# Substitutions in a minibinder against a putative pterin-4-alpha-carbinolamine dehydratase

The target is a putative pterin-4-alpha-carbinolamine dehydratase from Dokdonia.

Target sequence: MKLTDDQINNRLEDFPDWEYDDNAIHTTIEFENFREVFATMTRIAFECEKMDHHPTWTNTYNELEISLNTHDADGVTEKDFDLAAAIDDILGA

Starting binder sequence: MEFILNKKKAITFARVLTYVISGSKEQFENIDVDIELVENEDDGTYTVKITLSVKDPSKPLLFTKEELKELFKISFEDLIAGDDEKYTMRLN

The predicted pose of the binder on its target:
């Protein structure tokens, strides 16, 4: 279930806003204001509940940092890329 | 404020709001958000009860209670969008 570094780097070719580092995939998004951050985080969180998979994230002012990995696999899995795709769809990428 | 939902959606709504708030601790530094789930005995629905309390009234707020209520309302509307079931919202 844990993906190899080569598999991750191949999958990332379809995810240009994400990068692989420190055993996780990451993105940082800047918004115009907190209202937009809150609305976006809420939509992402609904998807997380649906998929039963949740990010590590931090909002600071108008910025949202998202990190994905699968704790039980001690690495990045297909679930992380499934969630990254759902997040990109919410952002309109 | 109160939101009446079926059990699954009520649990989902409460978990989503808690998770978002925990990721935005600086924004919620001066506001306590209490989220309570109460089963409604009559029909098996649940009430998501949200109580907002200012921690220190002498300190500024990043957003008012009314602004937060509007954000929670938008989140509720997103949750129930496209659902044929009737849900209820009570704003104070």
């Amino acid at each position: 279930m844990k993906l190899t570094d080569d598999q991750i780097n191949n999958r990332l070719e379809d995810f240009p806003d994400w990068e692989y580092d420190d055993n996780a995939i990451h993105t940082t998004i800047e918004f115009e204001n907190f209202r937009e951050v809150f609305a976006t985080m809420t939509r992402i969180a609904f998807e997380c509940e649906k998929m039963d998979h949740h990010p590590t994230w931090t909002n600071t002012y108008n910025e949202l940092e998202i990190s994905l990995n699968t704790h039980d696999a001690d690495g990045v899995t297909e679930k992380d890329f499934d969630l990254a795709a759902a997040i990109d769809d919410i952002l309109g990428a | 404020m109160e939101f009446i939902l079926n059990k699954k959606k009520a649990i989902t709504f409460a978990r989503v709001l808690t998770y978002v708030i925990s990721g935005s601790k600086e924004q919620f530094e001066n506001i306590d958000v209490d989220i309570e789930l109460v089963e409604n005995e009559d029909d098996g629905t649940y009430t998501v009860k949200i109580t907002l309390s200012v921690k220190d009234p002498s300190k500024p707020l990043l957003f008012t209670k009314e602004e937060l209520k509007e954000l929670f309302k938008i989140s509720f509307e997103d949750l129930i969008a496209g659902d044929d079931e009737k849900y209820t919202m009570r704003l104070n």

All structures and binding outcomes here are computed predictions, not measurements.

## Trial 1: Val16Trp

The predicted effect of Val16Trp on affinity is strongly detrimental. In the binder's first helix, Val16 rests against target Thr42, Ala45 and Phe46. With tryptophan, the binder cannot be placed reliably, probably because the indole is too large for this snug site. The starting design remains the parent, the best design so far.

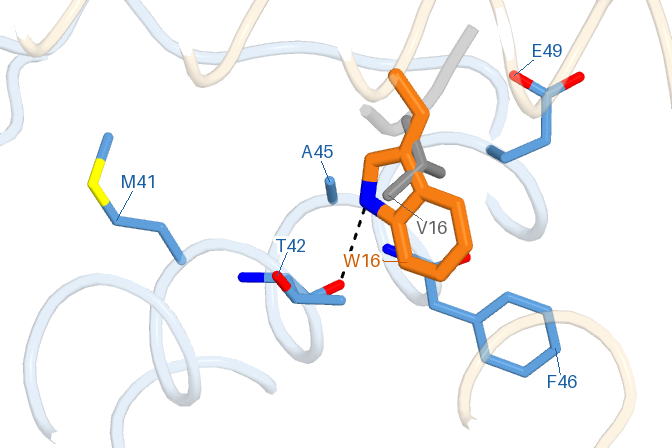
Val16Trp near target Thr42, Ala45 and Phe46, with the old side chain in gray, the new one in orange and target residues in blue. Each close-up shows one of several predicted models, with close polar atoms joined by dashes; a bond that most other predictions lack is treated as absent in the text.

## Trial 2: Val20His

Modelled in complex with the target, Val20His is seemingly a much weaker binder and is dropped. Val20, on the first helix, meets target Phe38, Met41 and Trp57. Histidine hydrogen-bonds to target Thr42 and the Phe38 backbone but gives up Trp57, while binder Val16 loses Thr42. Polar bonds appear to be a poor exchange for a close hydrophobic fit here.

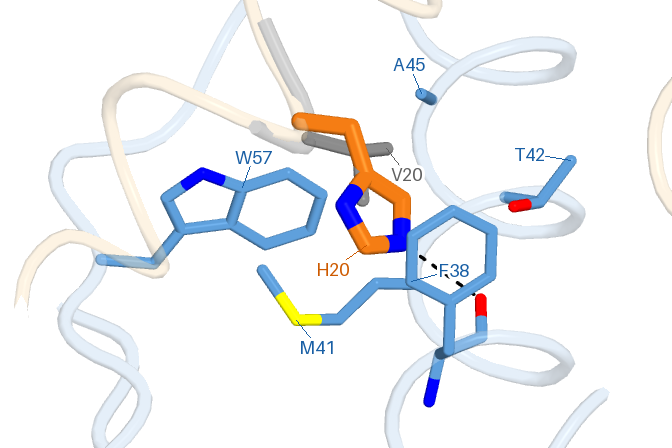
Val20His among target Phe38, Met41, Thr42 and Trp57.

## Trial 3: Leu17Ala

Predicted binding after Leu17Ala is worse than that of the parent, so leucine stays. This first-helix residue only grazes target Phe38, and alanine makes no lasting contact. Binder Ser75 and Phe76 actually gain contacts, so the interface does not readily explain the loss. Leucine may help support the binder's own fold.

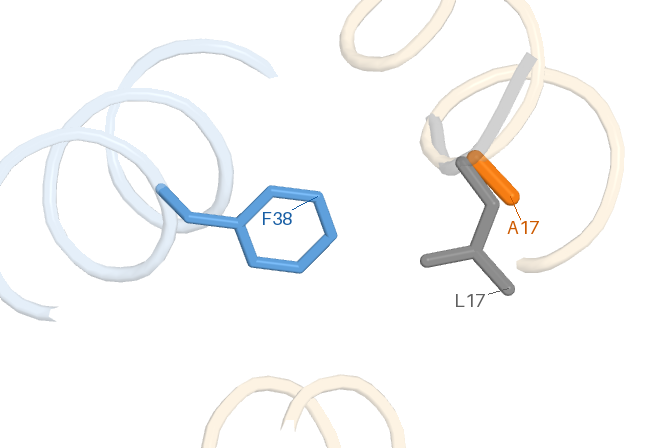
Leu17Ala beside target Phe38.

## Trial 4: Phe72Met

Swapped into the parent, Phe72Met is not expected to alter binding. Phe72, in the binder's second helix, lies against target Phe38, which methionine only brushes. Elsewhere, binder Tyr19 gains a hydrogen bond to target His54. The ring at position 72 seems dispensable, but without a gain the parent keeps it.

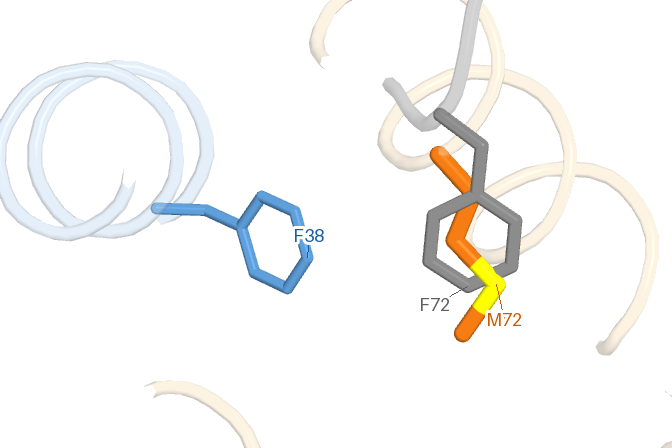
Phe72Met beside target Phe38.

## Trial 5: Leu17Glu + Phe72Ile

The computed effect of Leu17Glu + Phe72Ile on affinity is severely detrimental, and neither is kept. Both original residues lie by target Phe38, and the variant has no dependable bound arrangement. A carboxylate in hydrophobic surroundings could be costly, as could a beta-branched residue in the second helix, but this trial cannot separate them.

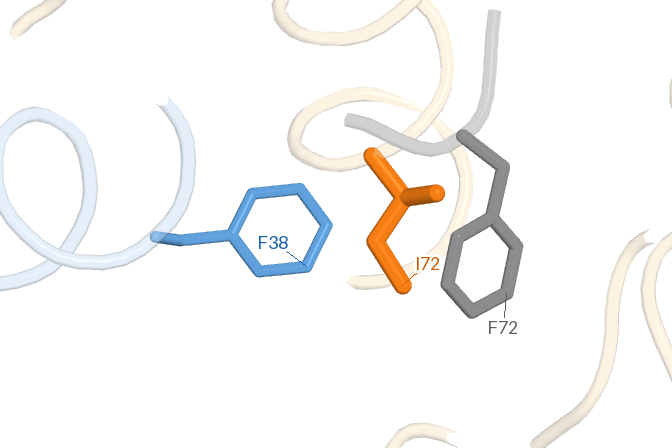
The Phe72Ile substitution of the pair, with target Phe38.

## Trial 6: Tyr19Phe

The Tyr19Phe variant, modelled with the target, appears to be a stronger binder and becomes the parent. On the first helix, Tyr19 contacts target His54, Pro55 and Trp57 and hydrogen-bonds to the Pro55 backbone. Phenylalanine forfeits that bond, keeps those neighbours and adds target Ala45. A plausible reading is that the ring settles better without a hydroxyl to accommodate.

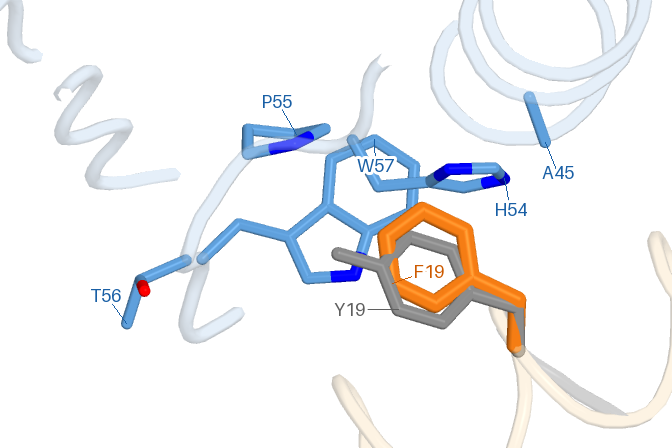
Tyr19Phe among target Ala45, His54, Pro55 and Trp57.

## Trial 7: Asp78Leu

Predicted binding after Asp78Leu is on par with that of the parent, which stays unchanged. Asp78, on the second helix, scarcely reaches target Arg43, whereas leucine lies against both Thr42 and Arg43. Losses elsewhere may cancel this gain: binder Val16 leaves target Thr42, and binder Gln27 loses a hydrogen bond to the target's Tyr61 backbone.

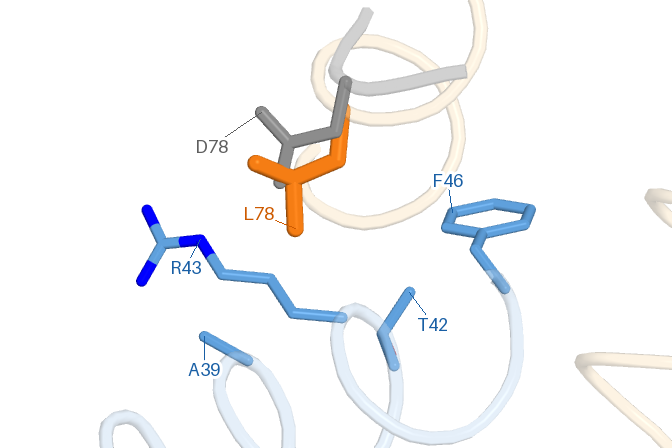
Asp78Leu near target Ala39, Thr42, Arg43 and Phe46.

## Trial 8: Arg15Glu + Leu71Pro

Introduced into the parent, Arg15Glu + Leu71Pro greatly impairs predicted binding and is discarded. Arg15, on the first helix, forms a salt bridge with target Glu49, while Leu71, on the second, covers target Phe34, Arg35 and Phe38. The variant yields no trustworthy complex. Glutamate may repel Glu49 and proline may disrupt its helix; either or both could be responsible.

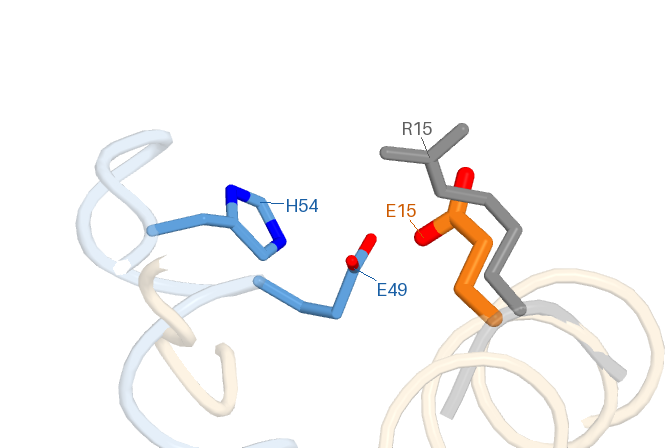
Arg15Glu near target Glu49 and His54, with the variant laid onto the parent's pose.

## Trial 9: Ser24Arg

The expected effect of Ser24Arg on affinity is strongly detrimental, so serine stays. Ser24, in the loop after the first helix, hydrogen-bonds to target Asn59; arginine contacts target Phe34 instead. Binder Lys25 picks up target Thr58 and Asn59, while binder Gln27 loses Phe34 and Tyr61. The long side chain apparently rearranges the loop unfavorably.

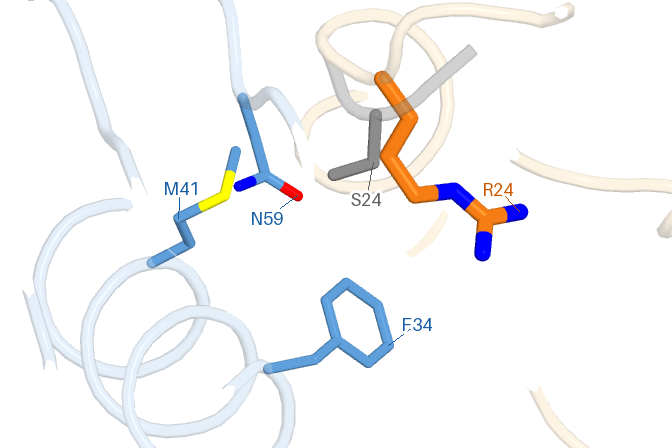
Ser24Arg with target Phe34, Met41 and Asn59.

## Trial 10: Gly23Tyr

In the modelled complex, Gly23Tyr looks like a far weaker binder and is set aside. Gly23 ends the first helix and makes a backbone-to-backbone hydrogen bond with target Asn59. Tyrosine loses this bond and leans on target Trp57, while binder Phe19 and Val20 lose target Pro55 and Trp57, respectively. Having no side chain probably lets glycine bring the backbones together.

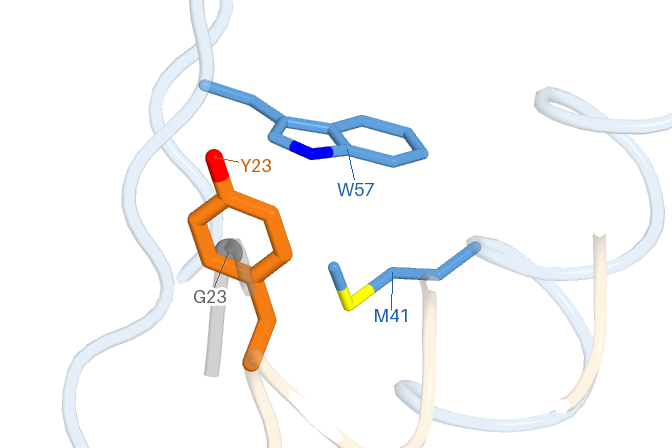
Gly23Tyr beside target Met41 and Trp57.

## Trial 11: Ser75Phe

Computed binding after Ser75Phe is far worse than that of the parent, which is retained. Ser75, on the second helix, lightly touches target Phe38, Thr42 and Phe46. Phenylalanine presses on Thr42, but binder Thr12 loses target Glu49 and binder Val16 loses target Phe46. The ring may act as a wedge that unseats the first helix.

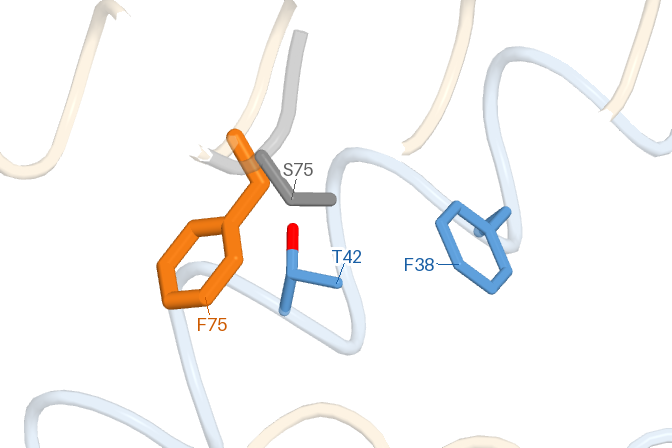
Ser75Phe beside target Phe38 and Thr42.

## Trial 12: Arg15Lys

Placed in the parent, Arg15Lys leaves predicted binding essentially unaltered and is not adopted. Lysine still lies against target Glu49, but without arginine's salt bridge. That particular bridge therefore seems unnecessary, at least while the side chain remains long and positively charged.

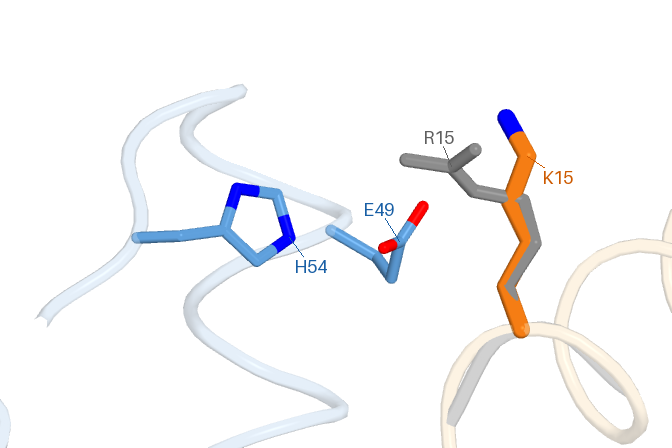
Arg15Lys near target Glu49 and His54.

## Trial 13: Ser75Tyr

The predicted effect of Ser75Tyr on affinity is heavily detrimental, and serine is kept. Tyrosine replaces serine's glancing contacts with a firmer one to target Thr42, and binder Gln27 gains a hydrogen bond to target Asn59. These contacts do not explain the drop, although the similar result with phenylalanine suggests too little room for a ring.

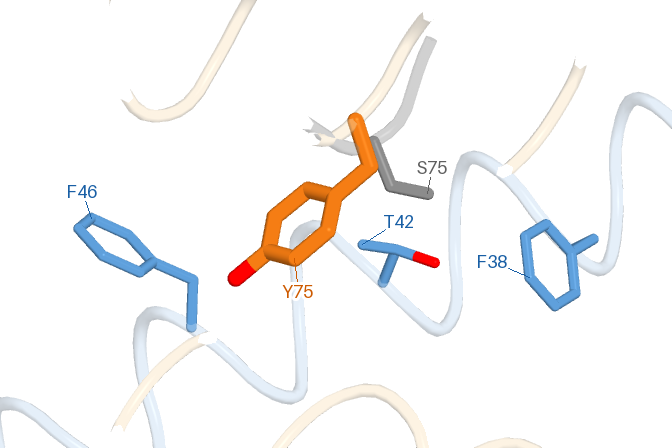
Ser75Tyr with target Phe38, Thr42 and Phe46.

## Trial 14: Leu68Tyr

Modelled with the target, Leu68Tyr is seemingly a stronger binder, and it joins Tyr19Phe in the parent. Neither residue at this second-helix position contacts the target consistently. However, binder Leu17, Ile74 and Ser75 now settle against target Phe38, Arg35 and Thr42, respectively. The benefit is presumably indirect, perhaps through a shift in how the binder's helices sit.

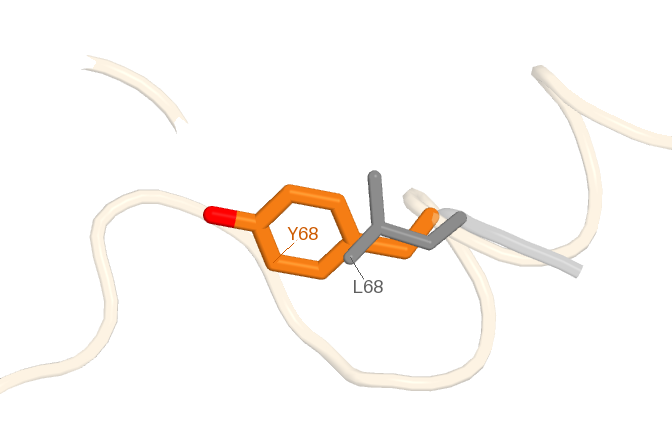
Leu68Tyr, with no target residue close enough to be drawn.

## Trial 15: Gln27Asn

Expected binding after Gln27Asn is much worse than that of the parent, so the substitution is rejected. Gln27 reaches from the binder's loop to target Phe34, and with asparagine the binder's placement becomes uncertain. Asparagine keeps the amide but is one methylene shorter, which suggests that reach matters here.

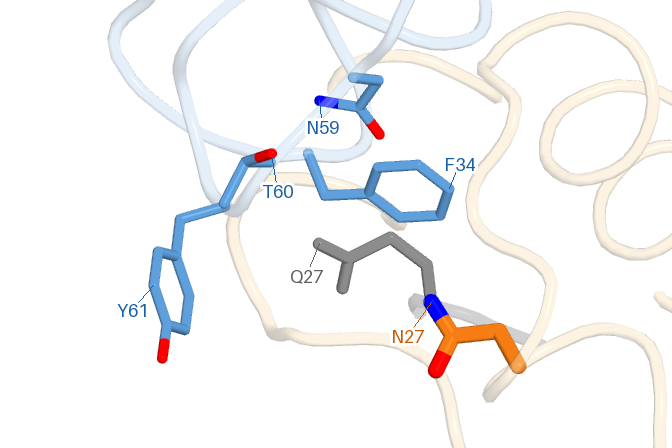
Gln27Asn near target Phe34, Asn59 and Tyr61, with the variant laid onto the parent's pose.

## Trial 16: Leu79Ala

Swapped into the parent, Leu79Ala makes no appreciable difference to computed binding and is not carried forward. Leu79, on the second helix, touches target Phe46. Alanine also meets target Thr42 and Arg43, and binder Ser75 and Phe76 gain contacts, while binder Val16, Leu17 and Val20 lose some. The second helix seems to move closer at the expense of the first.

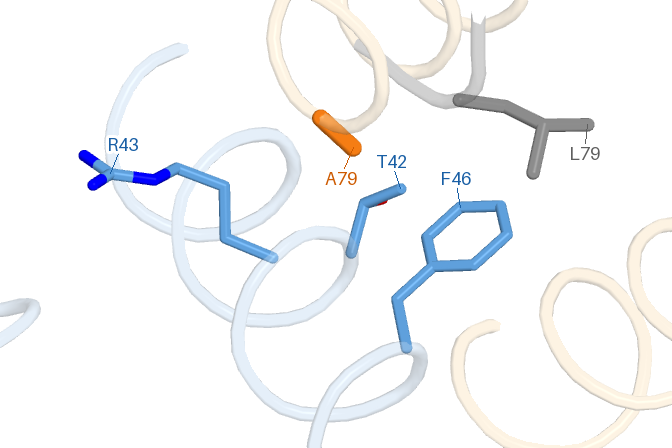
Leu79Ala near target Thr42, Arg43 and Phe46, with the parent laid onto the variant's pose.

## Trial 17: Gln27Arg + Asp78Leu

The predicted effect of Gln27Arg + Asp78Leu on affinity is beneficial, and both enter the parent. Arg27 keeps target Phe34 and adds Tyr61, whose backbone now hydrogen-bonds to binder Glu26. Leu78 keeps target Arg43 and adds Thr42, although binder Thr12 and Ser75 lose some packing.

Arginine's long chain and flat guanidinium group plausibly suit the aromatic neighbours. Asp78Leu alone is neutral in trial 7, but that parent lacks Tyr68, so the gain can only be assigned to the pair.

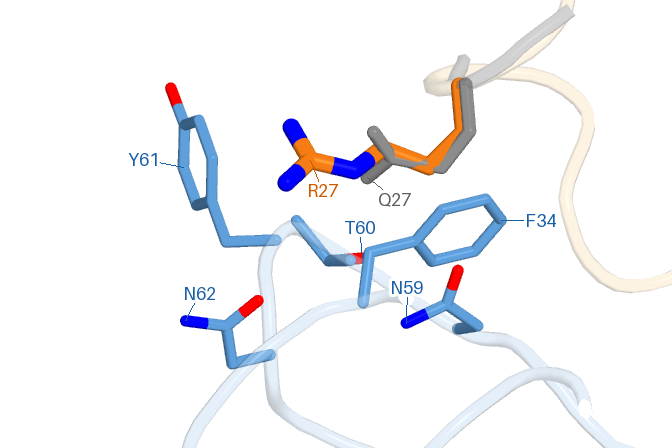
The Gln27Arg substitution of the pair, with target Phe34, Asn59, Tyr61 and Asn62.

## Trial 18: Ile74Met

The modelled Ile74Met variant is seemingly no different as a binder, so isoleucine stays. Ile74, on the second helix, contacts target Arg35 and Ala39, and methionine extends to Phe38 as well. The extra contact may be offset by the cost of ordering a more flexible side chain.

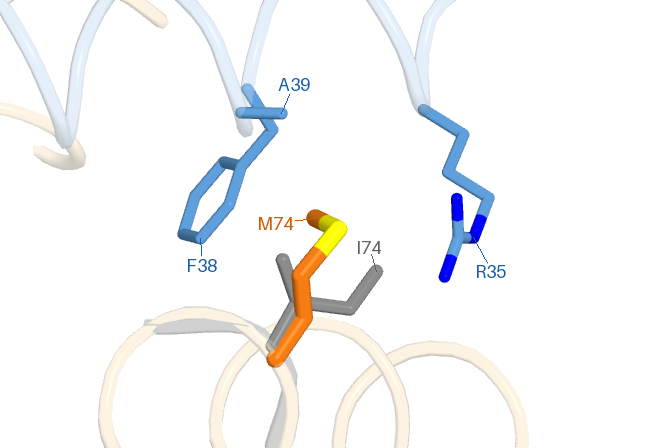
Ile74Met with target Arg35, Phe38 and Ala39.

## The final design

The best design overall carries Tyr19Phe + Gln27Arg + Leu68Tyr + Asp78Leu. It is predicted to bind far better than the starting design, and its interface is modelled with confidence.

Final binder sequence: MEFILNKKKAITFARVLTFVISGSKERFENIDVDIELVENEDDGTYTVKITLSVKDPSKPLLFTKEEYKELFKISFELLIAGDDEKYTMRLN

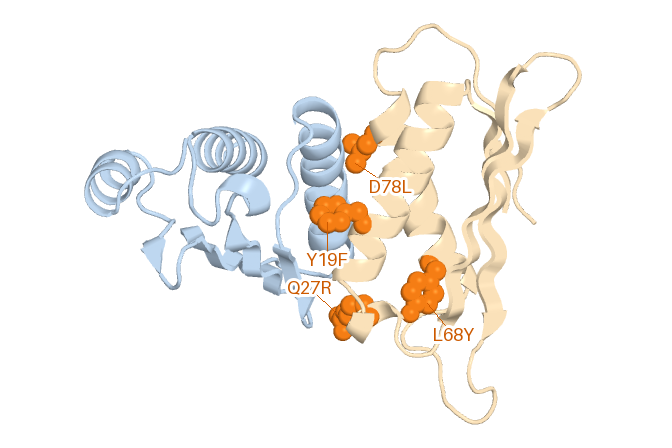
The whole final complex, with the target in pale blue, the binder in pale orange and side chains that differ from the start as orange spheres.

## What this target wants from a binder

The predictions favor a closely fitted hydrophobic face on the first helix. Compact valines at binder positions 16 and 20 cover target Ala45 and Phe46, and Phe38, Met41 and Trp57, respectively. At position 19, phenylalanine is preferred to tyrosine against target His54, Pro55 and Trp57. Either arginine or lysine serves at 15, opposite target Glu49, and leucine is preferred to alanine at 17.

Where that helix gives way to a loop, the models favor small residues, Gly23 and Ser24, that hydrogen-bond to target Asn59. Binder position 27 appears to need a long side chain that reaches target Phe34 and Tyr61, with arginine favored in combination with Leu78.

On the second helix, binder Leu71, Phe72, Ile74, Leu78 and Leu79 line the target helix from Phe34 to Phe46, while the small Ser75 hydrogen-bonds to target Thr42. Methionine at 72 or 74 and alanine at 79 are individually tolerated, and tyrosine at 68 improves predicted binding without steady contact of its own.

The predictions argue against tryptophan at binder position 16, histidine at 20, bulky residues at 23, 24 or 75, and a shorter amide at 27. They also disfavor the pairs Leu17Glu + Phe72Ile and Arg15Glu + Leu71Pro. A new contact or hydrogen bond is not enough to raise predicted affinity, so each should be weighed against what shifts elsewhere in the interface.